Variants of a 72-residue binder for an SH3b domain-containing protein

The target is an SH3b domain-containing protein from Ligilactobacillus.

Target sequence: MEEKLMANKFIDVASYQPDTLVYFKAAKRLGVKGVVVKITEGSATGTDYVNPKAANQIKHAKKVGMIVSGYHFLRSLSVPDAKQEAQFFIKEAKKRGLSTKATCVVDVEAADLTHNVAALTQQINAFFAEVRRSGFKKMAIYSNTSWFKTRINRSNLTVQNFWVASYGTVSAGMPCKAWQYSSNQMINSAKTDISVDYQGMFTKKVLRKQKKQPQKIKQNKKWVDNLGVTWYQEQGTFISDRAINLRWGARTSSTKIALLRAGSVVKYDAFAHSGGYVWLRQPRGKGQYGYLATGKSKNGRRSNYWGKFK

Starting binder, the first template: EEYYSDEFFQLMDPLEVIAEQTSDPEQLEKALKQLYDEASESKYFTQGELYIFFKAMQEVIEKKKKKQKEKQ

Backbone model:
């Protein structure tokens, strides 16, 4: 399980990166498994930019066995303009050998894009409607964390595959499918953007398999008890690694019910941080509950575990 | 047969990246503990998910400490 959770790495390239086989061999030796190649910027009637290295970058990445995707730098001023930009991207991507099984990325960062959040979101959706119509089935949006939070209405996007740029941080700072964590990876003497791929959009022929599961409640039901303790509803199982007192209340001063020995299995329906510990609530039947501490807690932060959770 | 959310994968997958970017084991430990605390405080992850992450971060930290001792 733990090995399956480690992310593959991918790079993205444009005209400032090499297009040579040597470069892509060097990337492969560093463990890079995919590349996103800049294809176009703007529309054929506007900026009319095509990455002159795109065809060779695609060809040589394929030759070393990398998964190849493509991106478009968005400059649209309106929904019709975004549709024209998508048509331009599609034409030039196919001409340069990008497979329709590849991921198509829209890069949303140009300084002159509208500050109207709804308008920008509609333009992104219009771009992808054209991409979808052309036979591409995998789509992603690239931007930085700040833009996803302030310039784009994520809940109204028809594509929810976010590739987030955030450098010098411990995470992307938001939920995402991929995280670009550096622009300074040296590959064969060239600075290269490098990312982790959480679900395989850019590094696998088939997306990482996930079983369907009930929608996870992101904010658990909670309540405050008669002692002022905040409880969070959660069903689970704890297996102790030591002897732990089971008590009639979530306090070390509470009367003991029993001493649970190491290896005891406890099913619980709530947890709380209180009095320096993380407490579990065990239903006992007839509306009664037992309580046990499972580790130390300071300022709402658990510091250790006195067993394992399932 | 265990089920994990997209968000849990996003929590777990950066461990190797953070370890790659952080040469000092003490800085690594501090950064990963901060990530754990943020995940826990969000109340989005189950105690089981947080436990798995906690174990994974301990392994990454111990690996970093071992490599530092071998080079000194």
């Amino acid at each position: 399980m733990e090995e399956k959770l480690m992310a593959n790495k991918f790079i993205d390239v444009a005209s400032y990166q090499p297009d040579t086989l040597v470069y892509f061999k060097a990337a492969k030796r560093l463990g890079v498994k995919g590349v996103v190649v800049k294809i176009t910027e703007g529309s054929a009637t506007g900026t009319d930019y095509v990455n002159p290295k795109a065809a060779n970058q695609i060809k040589h990445a394929k030759k070393v066995g990398m998964i190849v995707s493509g991106y478009h730098f968005l400059r649209s001023l309106s929904v019709p303009d975004a549709k024209q930009e998508a048509q331009f991207f599609i034409k030039e991507a196919k001409k340069r050998g990008l497979s329709t099984k590849a991921t198509c990325v829209v890069d949303v960062e140009a300084a002159d894009l509208t500050h109207n959040v709804a308008a920008l979101t509609q333009q992104i959706n219009a771009f992808f409607a054209e991409v979808r119509r052309s036979g591409f089935k995998k789509m992603a949006i690239y931007s930085n964390t700040s833009w996803f939070k302030t310039r784009i209405n994520r809940s109204n996007l028809t594509v929810q595959n976010f590739w987030v740029a955030s450098y010098g941080t411990v995470s992307a700072g938001m939920p995402c499918k991929a995280w670009q964590y550096s622009s300074n990876q040296m590959i064969n003497s060239a600075k290269t953007d490098i990312s982790v791929d959480y679900q395989g959009m850019f590094t696998k022929k088939v997306l990482r398999k996930q079983k369907k599961q009930p929608q996870k409640i992101k904010q658990n039901k909670k309540w405050v008890d008669n002692l002022g303790v905040t409880w969070y509803q959660e069903q689970g199982t704890f297996i102790s690694d030591r002897a732990i007192n089971l008590r009639w209340g979530a306090r070390t001063s509470s009367t003991k019910i029993a001493l649970l020995r190491a290896g005891s299995v406890v099913k619980y329906d709530a947890f709380a941080h209180s009095g320096g510990y993380v407490w579990l609530r065990q239903p006992r039947g007839k509306g009664q509950y037992g309580y046990l501490a499972t580790g130390k807690s300071k300022n709402g932060r658990r510091s250790n575990y006195w067993g394992k959770f399932k | 047969e265990e089920y994990y959310s997209d968000e849990f994968f996003q929590l777990m997958d950066p461990l190797e990246v953070i370890a790659e970017q952080t040469s000092d084991p003490e800085q690594l430990e501090k950064a990963l503990k901060q990530l754990y605390d943020e995940a826990s405080e969000s109340k989005y992850f189950t105690q089981g998910e947080l436990y798995i992450f906690f174990k994974a971060m301990q392994e990454v930290i111990e690996k970093k400490k071992k490599k530092q001792k071998e080079k000194q």

Everything said here about structure and binding was inferred by computation; none of it was observed in an experiment.

The first variant carried the mutation Phe54Met, in the binder's third helix, and it ranked far lower than the template in the predictions. In the template, Phe54 lay against the target's Tyr305. Met54 still rested on that tyrosine, so the contact survived but its character changed: a flexible, unbranched side chain replaced an aromatic ring. The loss of ring-to-ring contact probably explains part of the drop. Two modelled salt bridges elsewhere, from the binder's Asp6 to Lys177 and Glu49 to Lys216, also disappeared, so position 54 may not account for all of it. Phe54 stayed in the template.

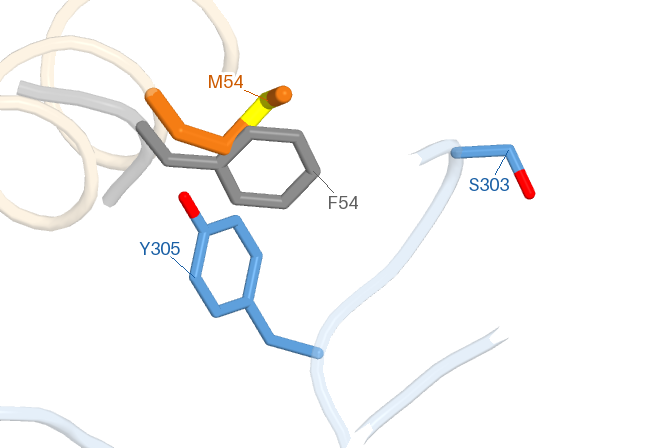
Close-up of Phe54Met beside the target's Ser303 and Tyr305, with the old side chain in gray, the new one in orange and the target's residues in blue. These views use one predicted model apiece and draw its polar contacts as dashes; the text counts only contacts that most of the models share.

Gln10Tyr came next, in the first helix, and this variant too was predicted to rank far lower. Gln10 had sat against the target's Pro175 and Tyr198, and its side chain had hydrogen-bonded to the backbone of Cys176. Tyr10 touched Cys176 and Tyr198 but made no hydrogen bond there and left Pro175. Tyrosine is much larger than glutamine, and a likely reason for the fall is that the bulkier side chain could not reproduce the compact polar contact. Some contacts made by the binder's Glu20, Tyr44 and Glu49 were lost as well. The template kept Gln10.

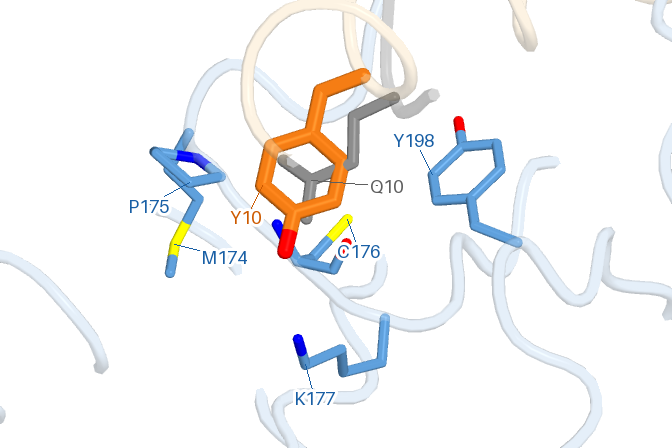
Close-up of Gln10Tyr near the target's Pro175, Cys176 and Tyr198.

The mutation Glu20Met, further along the first helix, left the predicted rank about the same. Glu20 had formed a salt bridge with the target's Lys9 and a hydrogen bond with Tyr181. Methionine can do neither, but it packed against Tyr181 instead. Perhaps the new nonpolar contact made up for the lost polar ones. With no clear gain, the template was unchanged.

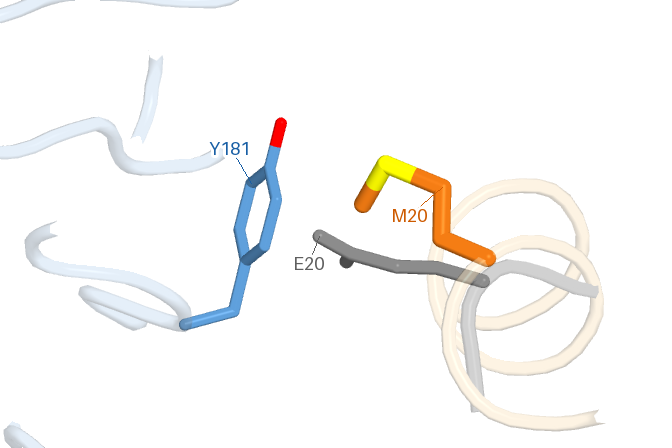
Close-up of Glu20Met at the target's Tyr181, with the old binder laid onto the new pose.

In the next variant, Asp13Ile replaced an acidic residue of the first helix with a branched, nonpolar one. Its predicted rank hardly moved. Asp13 had touched the target's Ala7 and Tyr198 and paired with Arg208 in a salt bridge. Ile13 gave up that pairing, kept Ala7 and Tyr198, and added Val196. A trade of charge for nonpolar contact is a reasonable reading of the near tie, though several contacts in the second helix also shifted. Asp13 remained in the template.

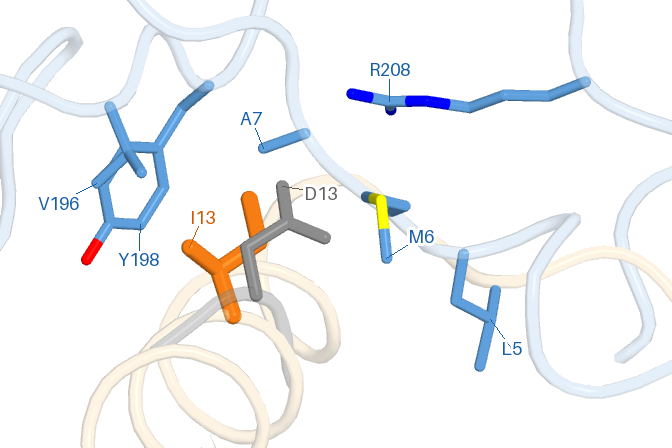
Close-up of Asp13Ile among the target's Ala7, Val196, Tyr198 and Arg208.

Ser40Glu altered the second helix, at a position where serine had made no lasting contact with the target. This variant ranked higher than the template in the predictions. The longer, negatively charged Glu40 hydrogen-bonded to the target's His273 and to the backbone of Arg302, and it also packed against Arg302. The binder's Gln47 gained a hydrogen bond to the same arginine, while the salt bridge from Asp6 to Lys177 was lost. An acidic side chain long enough to reach a basic patch is the likely source of the gain. Ser40Glu was carried forward, and the variants that followed were built on this new template.

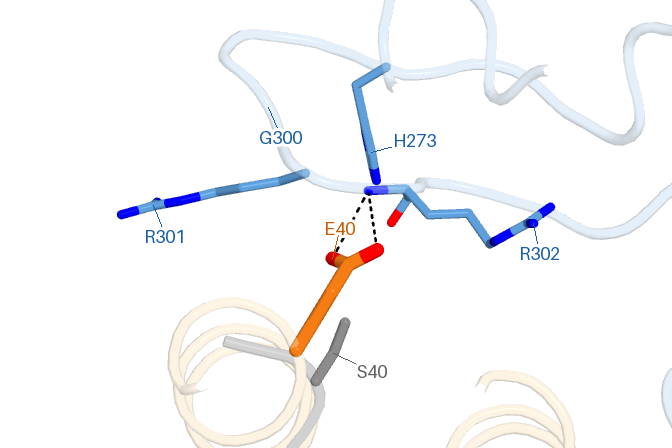
Close-up of Ser40Glu facing the target's His273, Arg301 and Arg302.

Glu16Ala, in the first helix, shortened a charged side chain to a single methyl group, and the variant ranked about level with the new template. Both Glu16 and Ala16 rested against the target's Met6. Since glutamate had no modelled polar partner on the target, its charge was probably contributing little. Small added contacts from the binder's Gln10 and Leu35 did not visibly change the result, and Glu16 was retained.

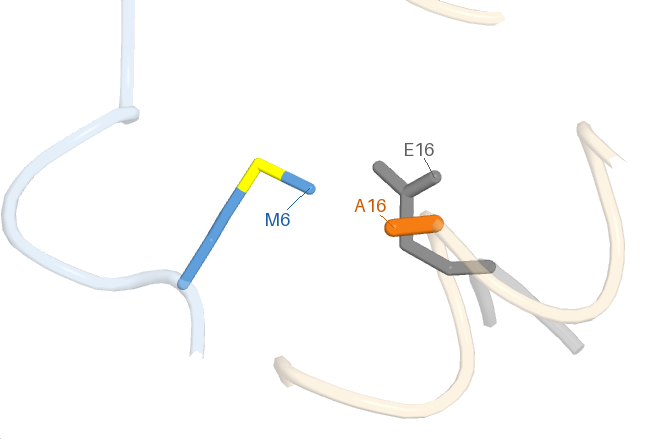
Close-up of Glu16Ala next to the target's Met6.

With Leu50Gln, in the third helix, the predicted rank fell far below the template's. Direct contact cannot explain this: both Leu50 and Gln50 only grazed the target's Tyr305. The binder did, however, settle differently on the target, and it lost contacts from Phe9, Ile18 and Gln21, all in the first helix. Leucine is nonpolar and glutamine is polar, so one possibility is that Leu50 helps to hold the binder's own helices together, but the contacts do not show this. Leu50 stayed.

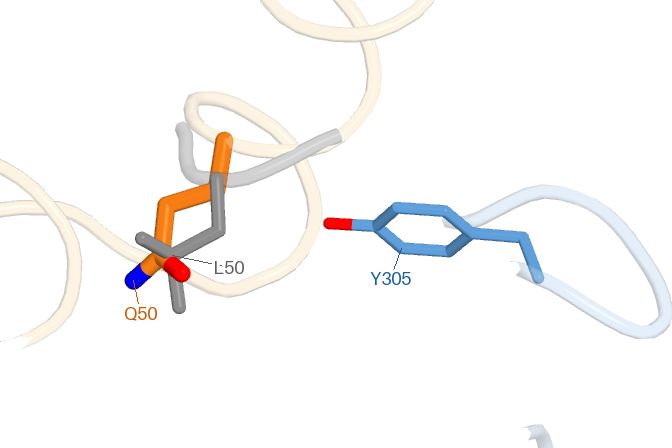
Close-up of Leu50Gln near the target's Tyr305.

The next variant returned to position 54 with Phe54Arg, and it ranked lower than the template, though the drop was smaller than the largest ones seen so far. Phe54 had packed against the target's Ser303 and Tyr305. Arg54 kept Tyr305 and gained side-chain hydrogen bonds to the backbones of Arg302 and Ser303. Those new bonds evidently did not compensate in the model. As with methionine, the aromatic ring was gone, which is the simplest inference that covers both substitutions. The binder also shifted, and Glu40 lost its hydrogen bond to His273, so the cause is not fully isolated. Phe54 was kept.

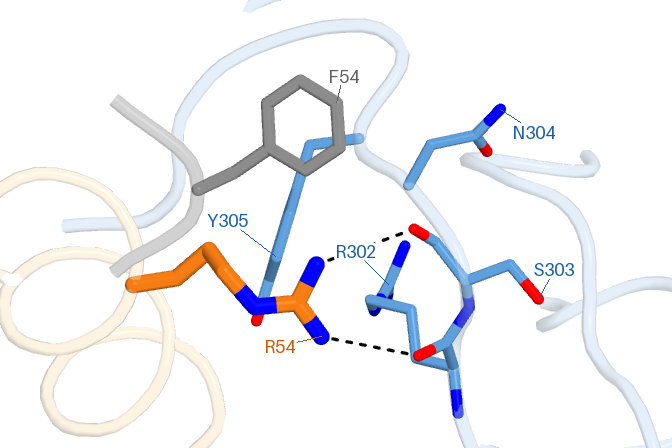
Close-up of Phe54Arg around the target's Arg302, Ser303 and Tyr305.

Glu41Asp, in the second helix, was a conservative change that shortened an acidic side chain while preserving its charge. The predicted rank was about the same. Both residues formed a salt bridge with the target's Arg301, and the retained charge pairing probably explains why so little changed. The template still carried Glu41.

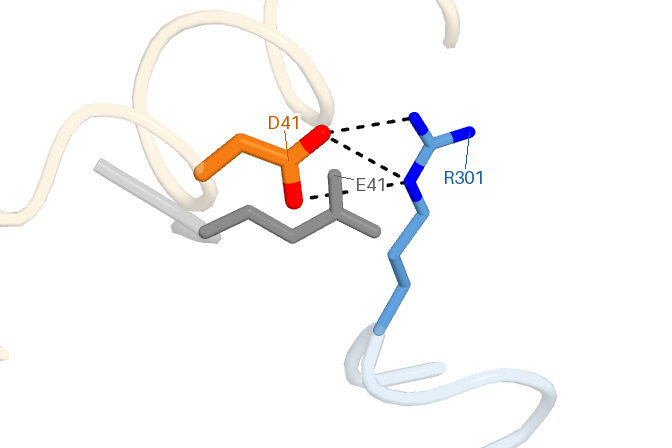
Close-up of Glu41Asp opposite the target's Arg301.

Asp6Thr then exchanged a charged residue near the start of the first helix for a smaller polar one, with almost no effect on predicted rank. In this template Asp6 made only slight contact with the target's Gln199. Thr6 packed against Gln199 and hydrogen-bonded to it, but the binder's Asp13 lost its salt bridge with Arg208. The local gain may have been offset by that loss. Asp6 was left in place.

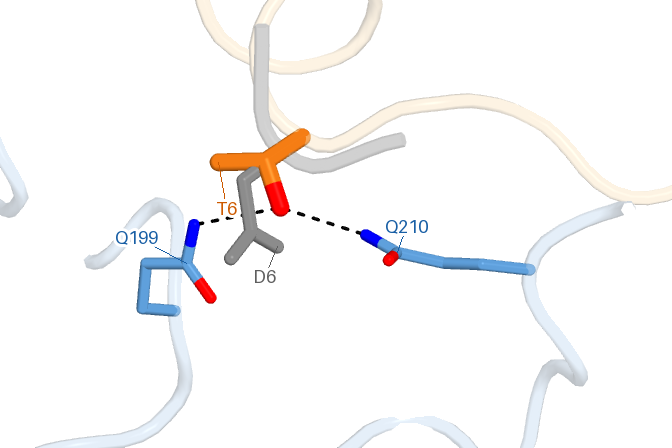
Close-up of Asp6Thr by the target's Gln199 and Gln210.

Tyr51Arg, in the third helix, put a positive charge where an aromatic residue had been, and the variant ranked far lower in the predictions. Tyr51 had packed against the target's Tyr305, Lys308 and Phe309. Arg51 held on to Tyr305 and Lys308, lost Phe309, and gained hydrogen bonds, one from its own backbone to Tyr305 and one from its side chain to the backbone of Gly307. These polar additions did not make up for the missing aromatic side chain, which is the probable reason for the drop. Tyr51 remained.

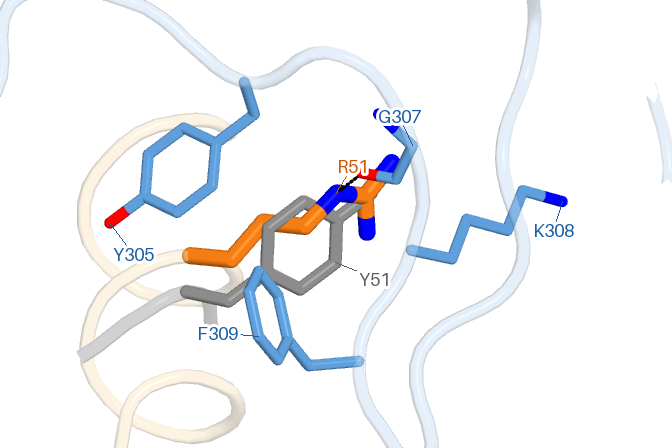
Close-up of Tyr51Arg with the target's Tyr305, Gly307, Lys308 and Phe309.

The same position was tested with the opposite charge in Tyr51Asp, and again the predicted rank was far lower. Asp51 touched Tyr305 and Phe309 but not Lys308. Its backbone hydrogen-bonded to Tyr305 and its side chain to the backbone of Phe309. Because a basic and an acidic replacement both fell so far, the sign of the charge seems less important than the loss of tyrosine's broad aromatic surface. The template did not change.

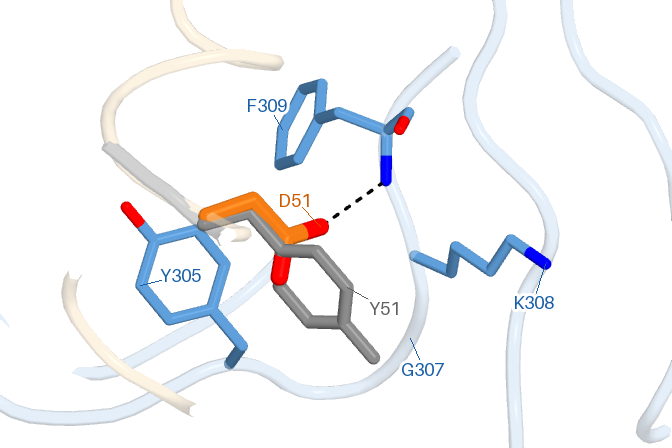
Close-up of Tyr51Asp with the target's Tyr305, Lys308 and Phe309.

Glu49Asp, two residues earlier in the third helix, shortened the side chain without changing its charge, yet this variant ranked far lower. Glu49 had only grazed the target's Gln213, and Asp49 made no lasting contact. The binder's position shifted, and hydrogen bonds from Lys33 to the backbone of Arg302 and from Glu40 to His273 were lost. Those changes accompany the drop, but nothing in the contacts shows why so small a mutation would cause them. Glu49 was kept.

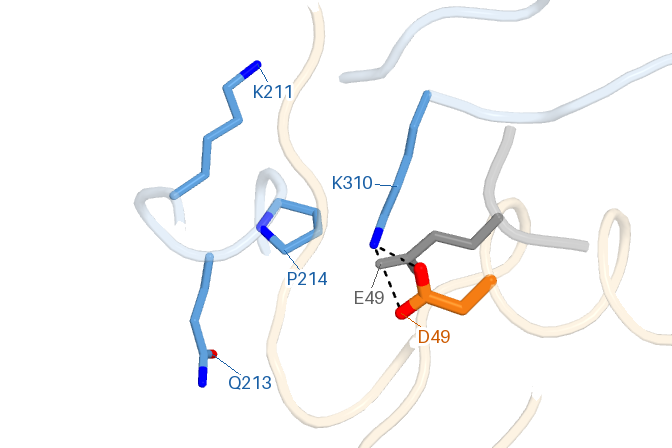
Close-up of Glu49Asp near the target's Lys211, Gln213 and Lys310.

Glu16Ser revisited position 16 in the first helix, and its predicted rank was about the same as the template's. Glu16 had packed against the target's Met6, whereas Ser16 made no lasting contact. Two polar contacts elsewhere, from the binder's Asp13 and Gln21, were also lost. Together with the alanine result, this suggests that the side chain at position 16 matters little to the modelled interface. Glu16 stayed.

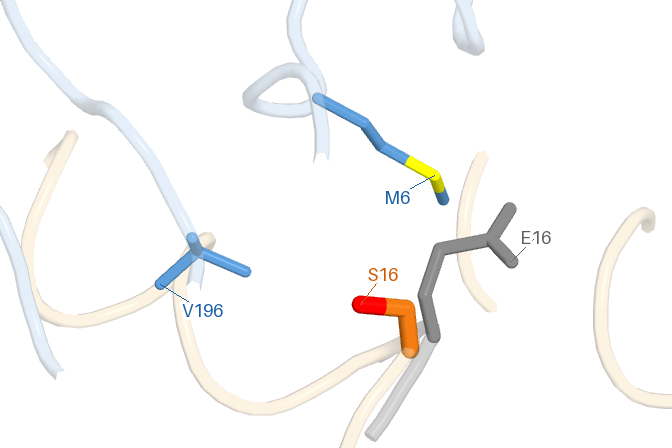
Close-up of Glu16Ser near the target's Met6 and Val196.

Pro14Asn, also in the first helix, replaced a rigid nonpolar residue with a polar one, and the variant ranked higher than the template. Pro14 had only brushed the target's Val170 and Trp179. Asn14 packed against Trp179 and Tyr198 and hydrogen-bonded to Tyr198. That added polar contact is the likeliest local reason for the gain, although neighboring contacts also rearranged: Phe9 and Val17 reached additional target residues, while Gln21 and Lys33 lost hydrogen bonds. Pro14Asn joined Ser40Glu in the template.

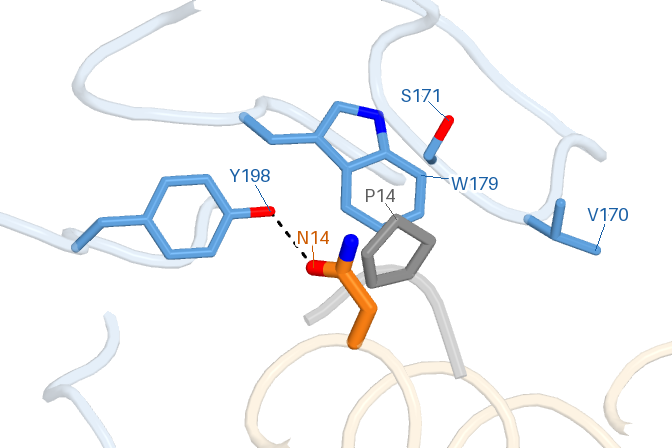
Close-up of Pro14Asn beside the target's Val170, Trp179 and Tyr198.

Met12Leu exchanged one nonpolar residue of the first helix for another of similar size, and the predicted rank was about the same. Both side chains only skimmed the target's Met6, and so slight a contact, with so little change in chemistry, gives no reason to expect a large effect. Met12 was retained.

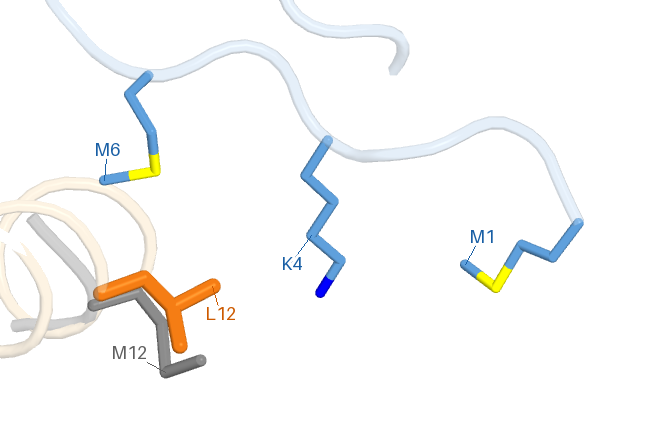
Close-up of Met12Leu near the target's Met6.

The best design overall was therefore the starting binder with Ser40Glu and Pro14Asn, which was predicted to rank far higher than the start: EEYYSDEFFQLMDNLEVIAEQTSDPEQLEKALKQLYDEAEESKYFTQGELYIFFKAMQEVIEKKKKKQKEKQ

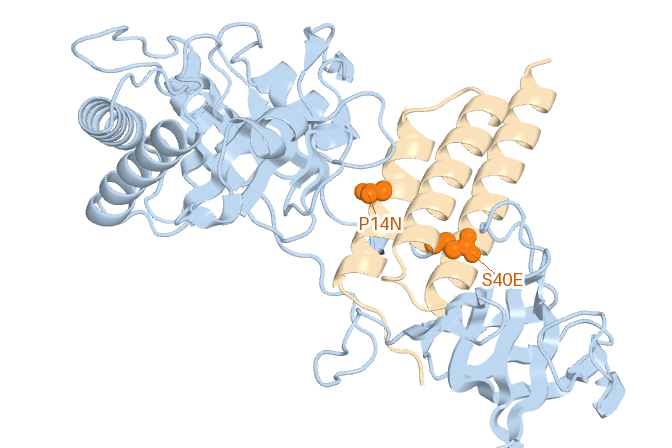
The whole final complex, with the target in pale blue, the binder in pale orange and the side chains that differ from the start shown as orange spheres.

Taken together, the predictions favor a binder that offers this target aromatic side chains on its third helix and acidic ones on its second. Tyr51 and Phe54 both meet the target's Tyr305, and every replacement tried at either position ranked lower, even when it added hydrogen bonds. Glu40 and Glu41 suit the target's basic stretch at Arg301 and Arg302, and at position 41 aspartate served about as well. On the first helix, Asn14 is favored for its contacts with Trp179 and Tyr198, and Gln10 is better left alone than enlarged to tyrosine.

Other positions leave more freedom. Single changes at 6, 12, 13, 16, 20 and 41 hardly altered the predicted rank, although combinations of them were not tested. What the predictions advise against is giving up the aromatic rings at 51 and 54, or disturbing Glu49 and Leu50. Those last two touch the target very little, yet changing either was costly for reasons the contacts leave open, so a residue's contact with the target is not a complete guide to its importance.